Side-chain substitutions in a minibinder against a Nitrospina protein

A tryptophan near the C-terminus offers the broadest ring in this site on a phosphoribosyltransferase domain-containing protein from Nitrospina sp. Facing it is a three-helix minibinder of 64 residues. All structures and binding changes described here are computed, not measured.

Target sequence: MGIHHNNYNYTFEEYESDIKSLKDMLRGIKNIHLIAMYRGSIPIVVHLSNLLNCEMSIIKLEISNSNALNKEELKDEIEINDECLDELLSISKKMNKGFYLKRETYKPSTINVPQFISNNFKETDSLVVIDDIYKTGKTIGLIQQLMKEEYSNHSVRYYSLFGRKNDDGVVYLKENDKKWVTFPWEK

Starting binder: MTEKEKKVEQLVEEIKEAAENKDGDKDEIVELIVELLKLTSDETQLFLKVAGFFQKIDDIVDER

A model of the two together, with the target as the first chain:
Amino acid sequence: MGIHHNNYNYTFEEYESDIKSLKDMLRGIKNIHLIAMYRGSIPIVVHLSNLLNCEMSIIKLEISNSNALNKEELKDEIEINDECLDELLSISKKMNKGFYLKRETYKPSTINVPQFISNNFKETDSLVVIDDIYKTGKTIGLIQQLMKEEYSNHSVRYYSLFGRKNDDGVVYLKENDKKWVTFPWEK
Amino acid sequence: MTEKEKKVEQLVEEIKEAAENKDGDKDEIVELIVELLKLTSDETQLFLKVAGFFQKIDDIVDER
Repeated sequence: MGIHHNNYNYTFEEYESDIKSLKDMLRGIKNIHLIAMYRGSIPIVVHLSNLLNCEMSIIKLEISNSNALNKEELKDEIEINDECLDELLSISKKMNKGFYLKRETYKPSTINVPQFISNNFKETDSLVVIDDIYKTGKTIGLIQQLMKEEYSNHSVRYYSLFGRKNDDGVVYLKENDKKWVTFPWEK
Repeated sequence: MTEKEKKVEQLVEEIKEAAENKDGDKDEIVELIVELLKLTSDETQLFLKVAGFFQKIDDIVDER
């Protein structure tokens, strides 16, 4: 009872309605290129990019080994095993089970530096960064710094599905009132 | 087997090969999964399952 008071079960019907609203907010932007914040916004941005018929890129935050001087070591893990691969192969028919990809990699470079996985945006593109939930703005602040320093010739806008009033210029559709949001694909 | 089903099966095999490559690039795996999401986006239940699979890829750092 008590812990369930802090959980919001975000239905697919609500999500679909909100994605259409977000599409409508964005449809006036010429030469739009969407940027998905790794990892939670990727399904959102894929869906939105299909609705807007536009290209997308993915930006992520890497954790370097030098960060470990003051923290526990962090690793990127993508685990995959034979059962998970067999379940993934069933996607061509229907997905009935989830699985994990696991591979230990650790590549020290810089502390908390946003990096594009890949990008193909053109000089004339208007960039729109999409997050699933805006909470404190720490991650998006680092992305904003990168965009100001490296991509100053682009117009850049920041949106999220869930958020709260903020001075970071992040536009959000739904108020996050401290509830845990369970997305439709997280069941 | 339809052309869409052939493409899905090809993407799954490419993901498997990328994951088994010890020198592989995890970003390649993410890009292949994004392609799978795009390919399945017109079938709600399949899209949701692929999105759910993607969210289960472990990332030690929570950046939210």

Initially, binder helix 2 lies against target Tyr38, Val46, Met56 and Ile117, while helix 3 covers Phe12, Pro43 and the tryptophan, Trp185.

Grafting tyrosine in place of Ile15, arginine in place of Lys16, threonine in place of Phe53 and leucine in place of Asp59 onto the starting binder greatly loosens its predicted grip. No reliable pose emerges. Only Phe53 had substantial contacts, with target Leu88, Met95 and Phe99, which a small polar threonine may cover poorly.

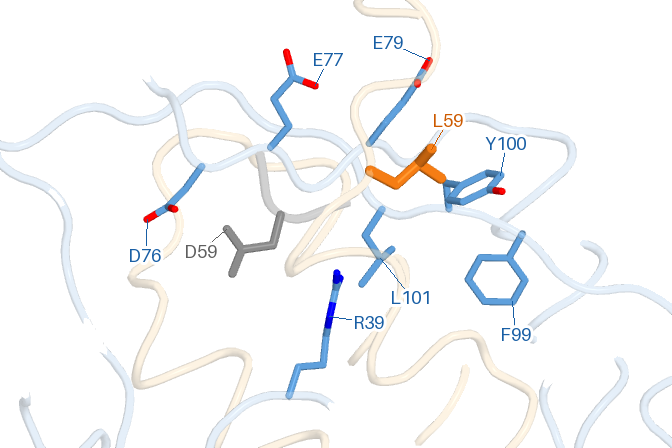
Leucine (orange) in place of Asp59 (gray), laid onto the earlier pose, with target residues including Arg39 and Phe99 in blue. These views use one predicted model apiece and draw its polar contacts as dashes; the discussion ignores those that don't recur across predictions.

Leucine in place of Asp25 and Phe47, methionine in place of Phe53 and alanine in place of Glu63 push predicted binding sharply downward. The binder's placement becomes uncertain. Neither acid had a steady partner, so suspicion falls on the lost rings, including that of Phe47 on target Pro43.

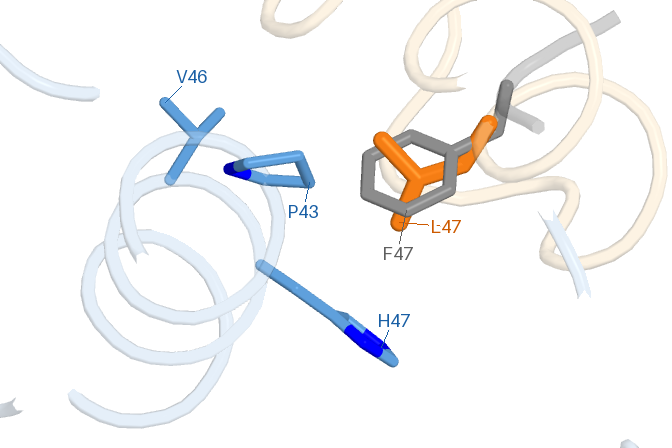
Leucine in place of Phe47, with target Pro43, Val46 and His47.

For the mutant with leucine in place of Glu31 and proline in place of Thr44, the computed verdict is an improved binder. Leu31 surrenders a hydrogen bond to target Ser118 and only grazes that patch. Pro44 keeps the contact with target Phe12 and may steady the start of helix 3. The pose shifts, and binder Asp62 gains a salt bridge to target Arg39. Both substitutions enter the running best.

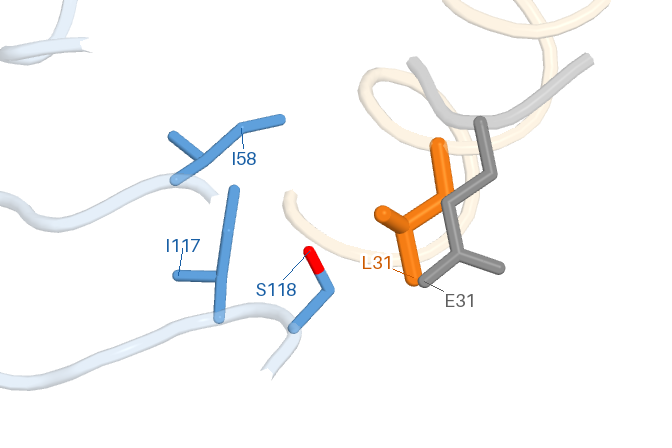
Leucine in place of Glu31, with target Ile58, Ile117 and Ser118.

With serine in place of both Ala19 and Asp62, the binder is expected to bind much as before. Contact with target Leu101 and the new salt bridge both disappear, suggesting that neither is essential. The serines are not retained.

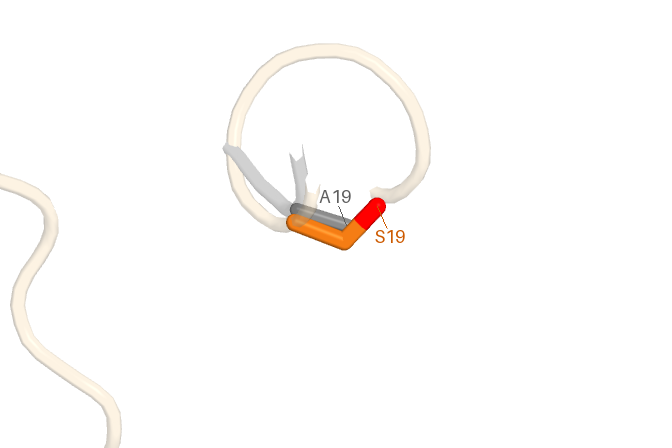
Serine in place of Ala19, with the old binder laid onto the new pose.

Once it has tyrosine in place of Ile15 and Phe54, glutamate in place of Lys26 and leucine in place of Phe47, the binder is predicted to bind far more loosely. Lys26 had hydrogen-bonded to target Tyr38, and the phenylalanines had covered Arg39, Ile42 and Pro43. Without a dependable pose the cause is unclear, although Leu47 again accompanies a large loss.

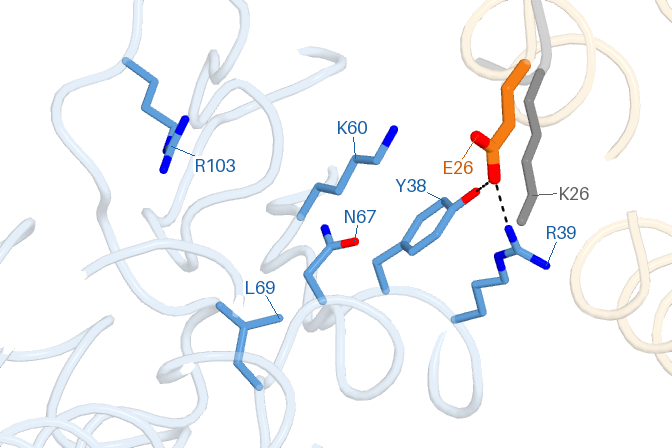
Glutamate in place of Lys26, with target Tyr38, Arg39 and Lys60.

Introducing isoleucine in place of Val30, proline in place of Leu31, histidine in place of Phe47 and alanine in place of Gly52 greatly weakens the modelled grip. No convincing complex results. Proline may disrupt helix 2 beside target Ile117, and histidine may be too polar for target Pro43.

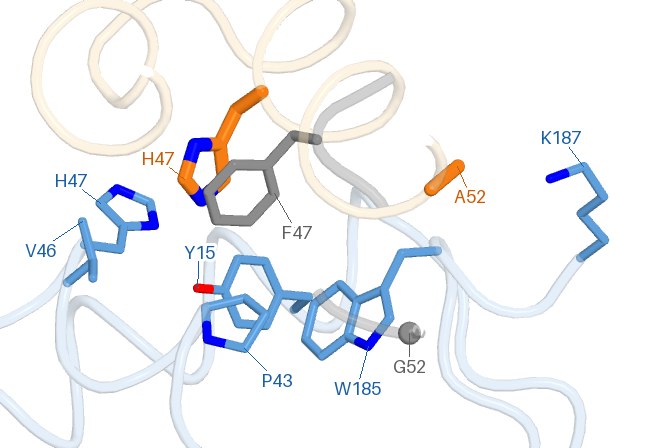
Histidine in place of Phe47 and alanine in place of Gly52, with target Pro43, His47 and Trp185.

Leucine in place of Glu9 and glycine in place of Ala19 leave predicted binding about level. Position 9 stays out of contact, position 19 again releases target Leu101, and binder Asp62 gains a backbone hydrogen bond with target Arg103. The running best stands.

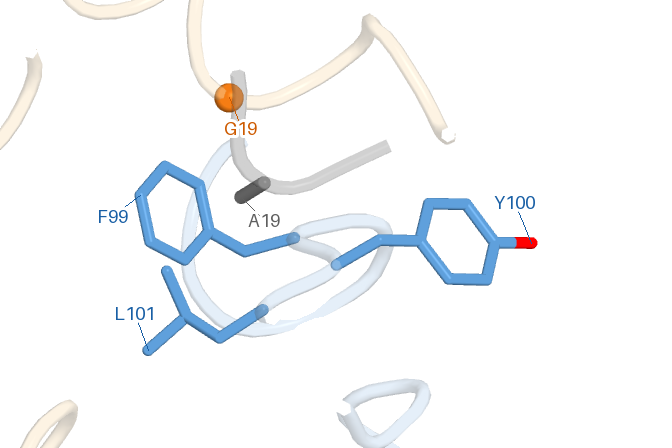
Glycine in place of Ala19, with target Phe99, Tyr100 and Leu101.

For asparagine in place of Gly52 and tyrosine in place of Gln55, the prediction is a better binder. Both helix 3 positions had merely brushed the target. Now the asparagine amide hydrogen-bonds to the backbone of target Trp185 and Lys187, and the tyrosine ring rests on Glu186. Binder Leu46 also reaches target Ile91, while binder Asp58 leaves Tyr38. The pair is carried forward.

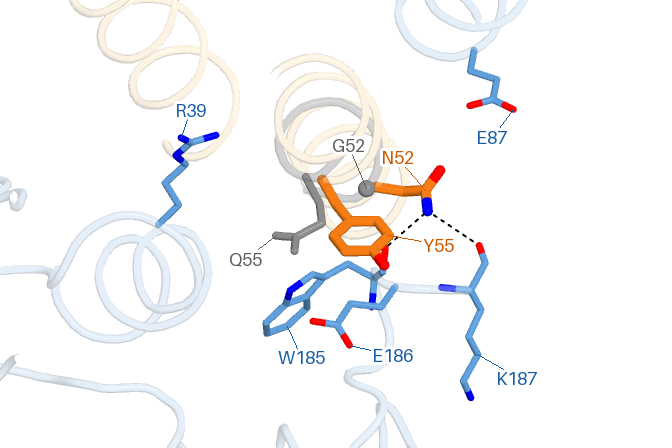
Asparagine in place of Gly52 and tyrosine in place of Gln55, with target Trp185, Glu186 and Lys187.

With glutamate in place of Asp25 and alanine in place of Lys26, expected binding hardly changes. Removing the lysine's positive charge from beside target Arg39 may offset lost packing on target Leu89, Ile91 and Phe99. Neither new residue has a steady partner, and neither is kept.

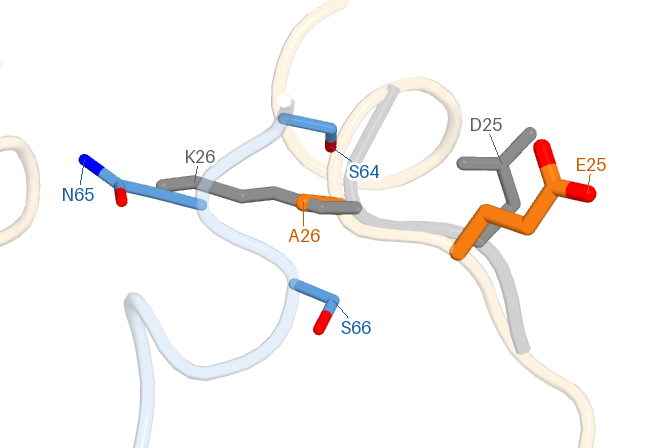
Alanine in place of Lys26 and glutamate in place of Asp25, with the old binder on the new pose, near target Ser64, Asn65 and Ser66.

Given methionine in place of Lys4, leucine in place of Glu5, lysine in place of Val50 and aspartate in place of Asn52, the binder is modelled as binding far more weakly. It cannot be placed with confidence. Plausibly, Lys50 forces a charge against target Leu88, while Asp52 cannot donate hydrogen bonds to the target backbone as asparagine can.

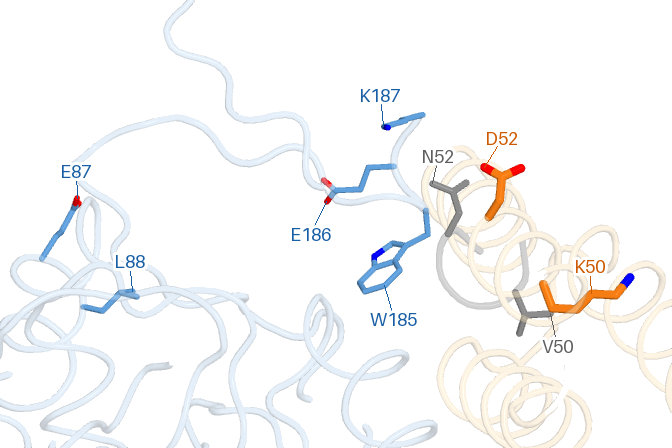
Aspartate in place of Asn52 and lysine in place of Val50, with target Leu88, Trp185 and Lys187.

Grafting methionine in place of Val30, threonine in place of Ser41, isoleucine in place of Leu48 and serine in place of Ala51 onto the running best greatly improves its predicted grip. In the loop, Thr41 keeps the hydrogen bond to target Asn50 and adds packing on Val46 and His47, perhaps through its extra methyl group. Ile48 and Ser51 remain on target Trp185, though Ile48 loses Pro184 and Met30 only skims Tyr38. Binder Leu36 and Leu46 gain target Leu88 and Glu87, respectively. All four substitutions are kept, and none can be credited alone.

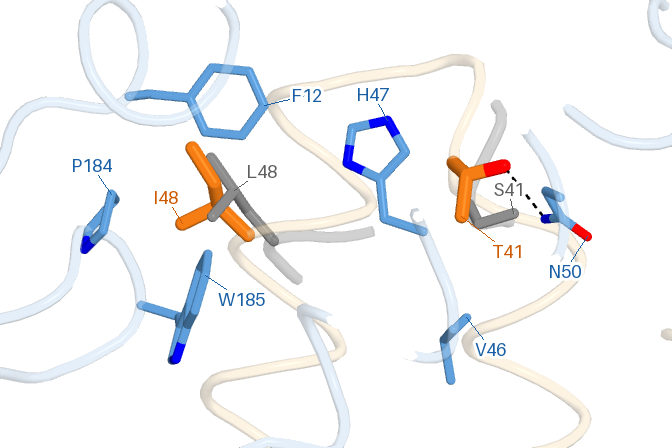
Isoleucine in place of Leu48 and threonine in place of Ser41, with the old binder on the new pose, near target Phe12, Val46, Asn50 and Trp185.

Tyrosine in place of Lys4, glutamate in place of Lys49, arginine in place of Ser51 and lysine in place of Tyr55 drive computed binding far downward. The binder adopts a different pose in which all four positions lose their contacts. Arginine probably cannot fit against target Pro43 and Trp185, and Glu49 reverses a charge that had paired with target Glu87.

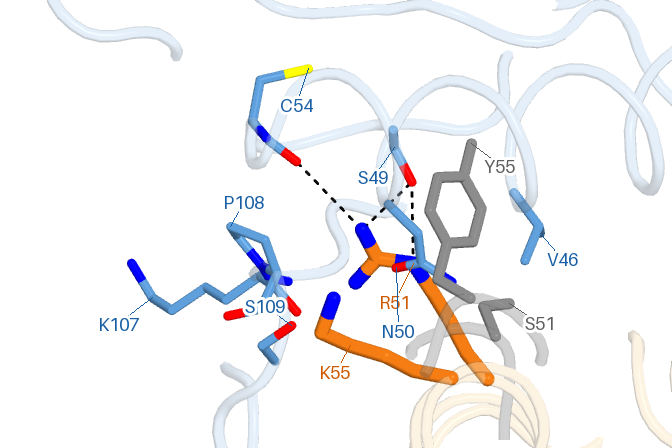
Arginine in place of Ser51 and lysine in place of Tyr55, with the old binder on the new pose, near target Val46, Asn50 and Lys107.

For valine in place of Ile29 and leucine in place of Phe54, the computed verdict is an impaired binder. Val29 loses faint contacts around target Lys71. Leu54 keeps target Ile42 but trades Tyr38 for Arg39, and the shifted binder loses its hold on Glu87 and Ile91.

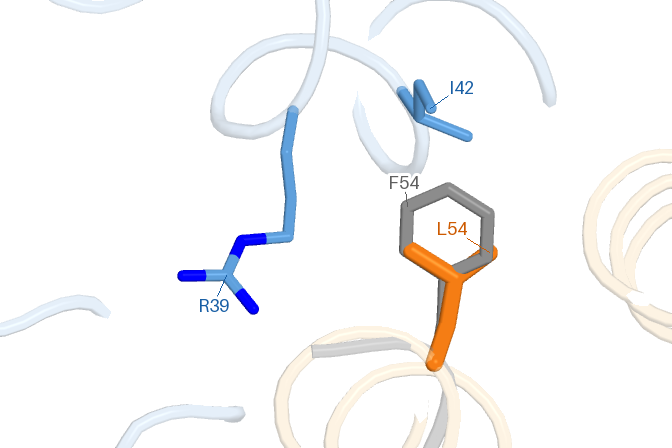
Leucine in place of Phe54, with the old binder on the new pose, near target Arg39 and Ile42.

With valine in place of Ile15 and glycine in place of Ser51, the binder is expected to bind much more loosely. Its pose is unresolved. Both substitutions trim contacting side chains, at target Ile78 and at Pro43 and Trp185 respectively, and glycine may also destabilize helix 3.

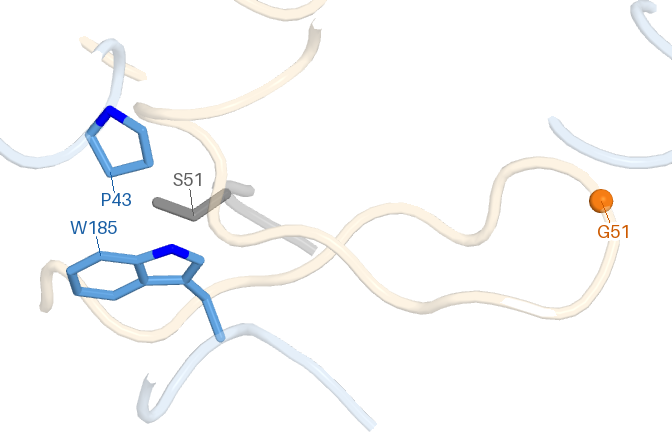
Glycine in place of Ser51, laid onto the earlier pose, with target Pro43 and Trp185.

Once it carries leucine in place of Phe54 and alanine in place of Glu63, the binder is predicted to bind less tightly. Position 63 has no steady partner either way. Leu54 again leaves target Tyr38, and contacts with Ile58, Glu87 and Leu88 are lost elsewhere. The repetition suggests that the phenyl ring helps seat the binder.

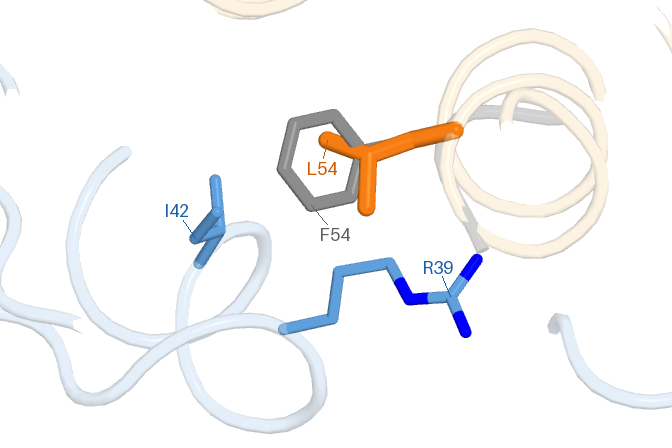
Target Arg39 and Ile42 beside leucine in place of Phe54, with the old binder on the new pose.

Introducing leucine in place of both Lys16 and Tyr55 loosens the modelled grip. Position 16 loses its salt bridge to target Asp82. Leu55 reaches only target Arg39, whereas the broader tyrosine also covered Pro43, Trp185 and Glu186. Either loss could be responsible.

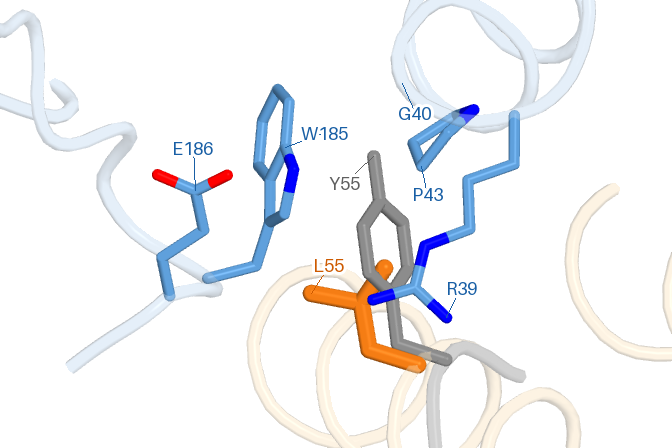
Leucine in place of Tyr55, with target Arg39, Pro43, Trp185 and Glu186.

The best design overall carries Met30, Leu31, Thr41, Pro44, Ile48, Ser51, Asn52 and Tyr55. Its interface is confidently modelled, and it is predicted to bind far better than the start.

Final binder: MTEKEKKVEQLVEEIKEAAENKDGDKDEIMLLIVELLKLTTDEPQLFIKVSNFFYKIDDIVDER

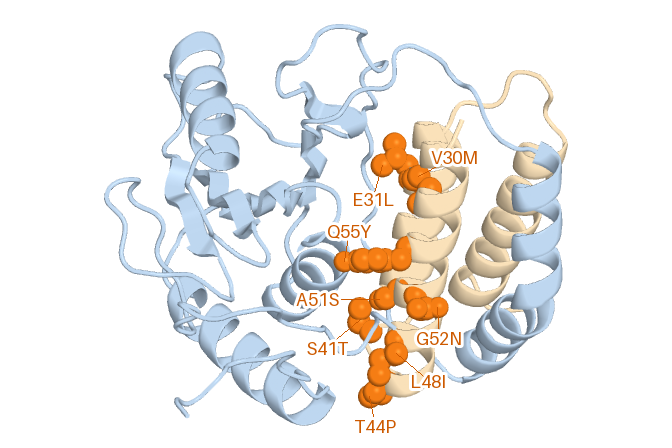
The final complex, with the target pale blue, the binder pale orange and substituted side chains as orange spheres.

The predictions favor an aromatic face on binder helix 3, with Phe47 and Tyr55 on target Pro43 and Trp185, Phe54 on Tyr38 and Ile42, and Phe53 on Ile78. Among these rings, they favor hydrophobic residues at 48 and 50, a small side chain at 51 and a hydrogen-bond donor at 52. Binder Thr41 and Pro44 suit the approach to this helix, while Lys16 and Lys49 complement target Asp82 and Glu87.

Because substitutions come in groups, each preference is an inference. With that caution, the predictions argue against replacing the rings with smaller or more polar residues, and against arginine or glycine at 51, charge at 50, acids at 49 or 52, and proline within helix 2.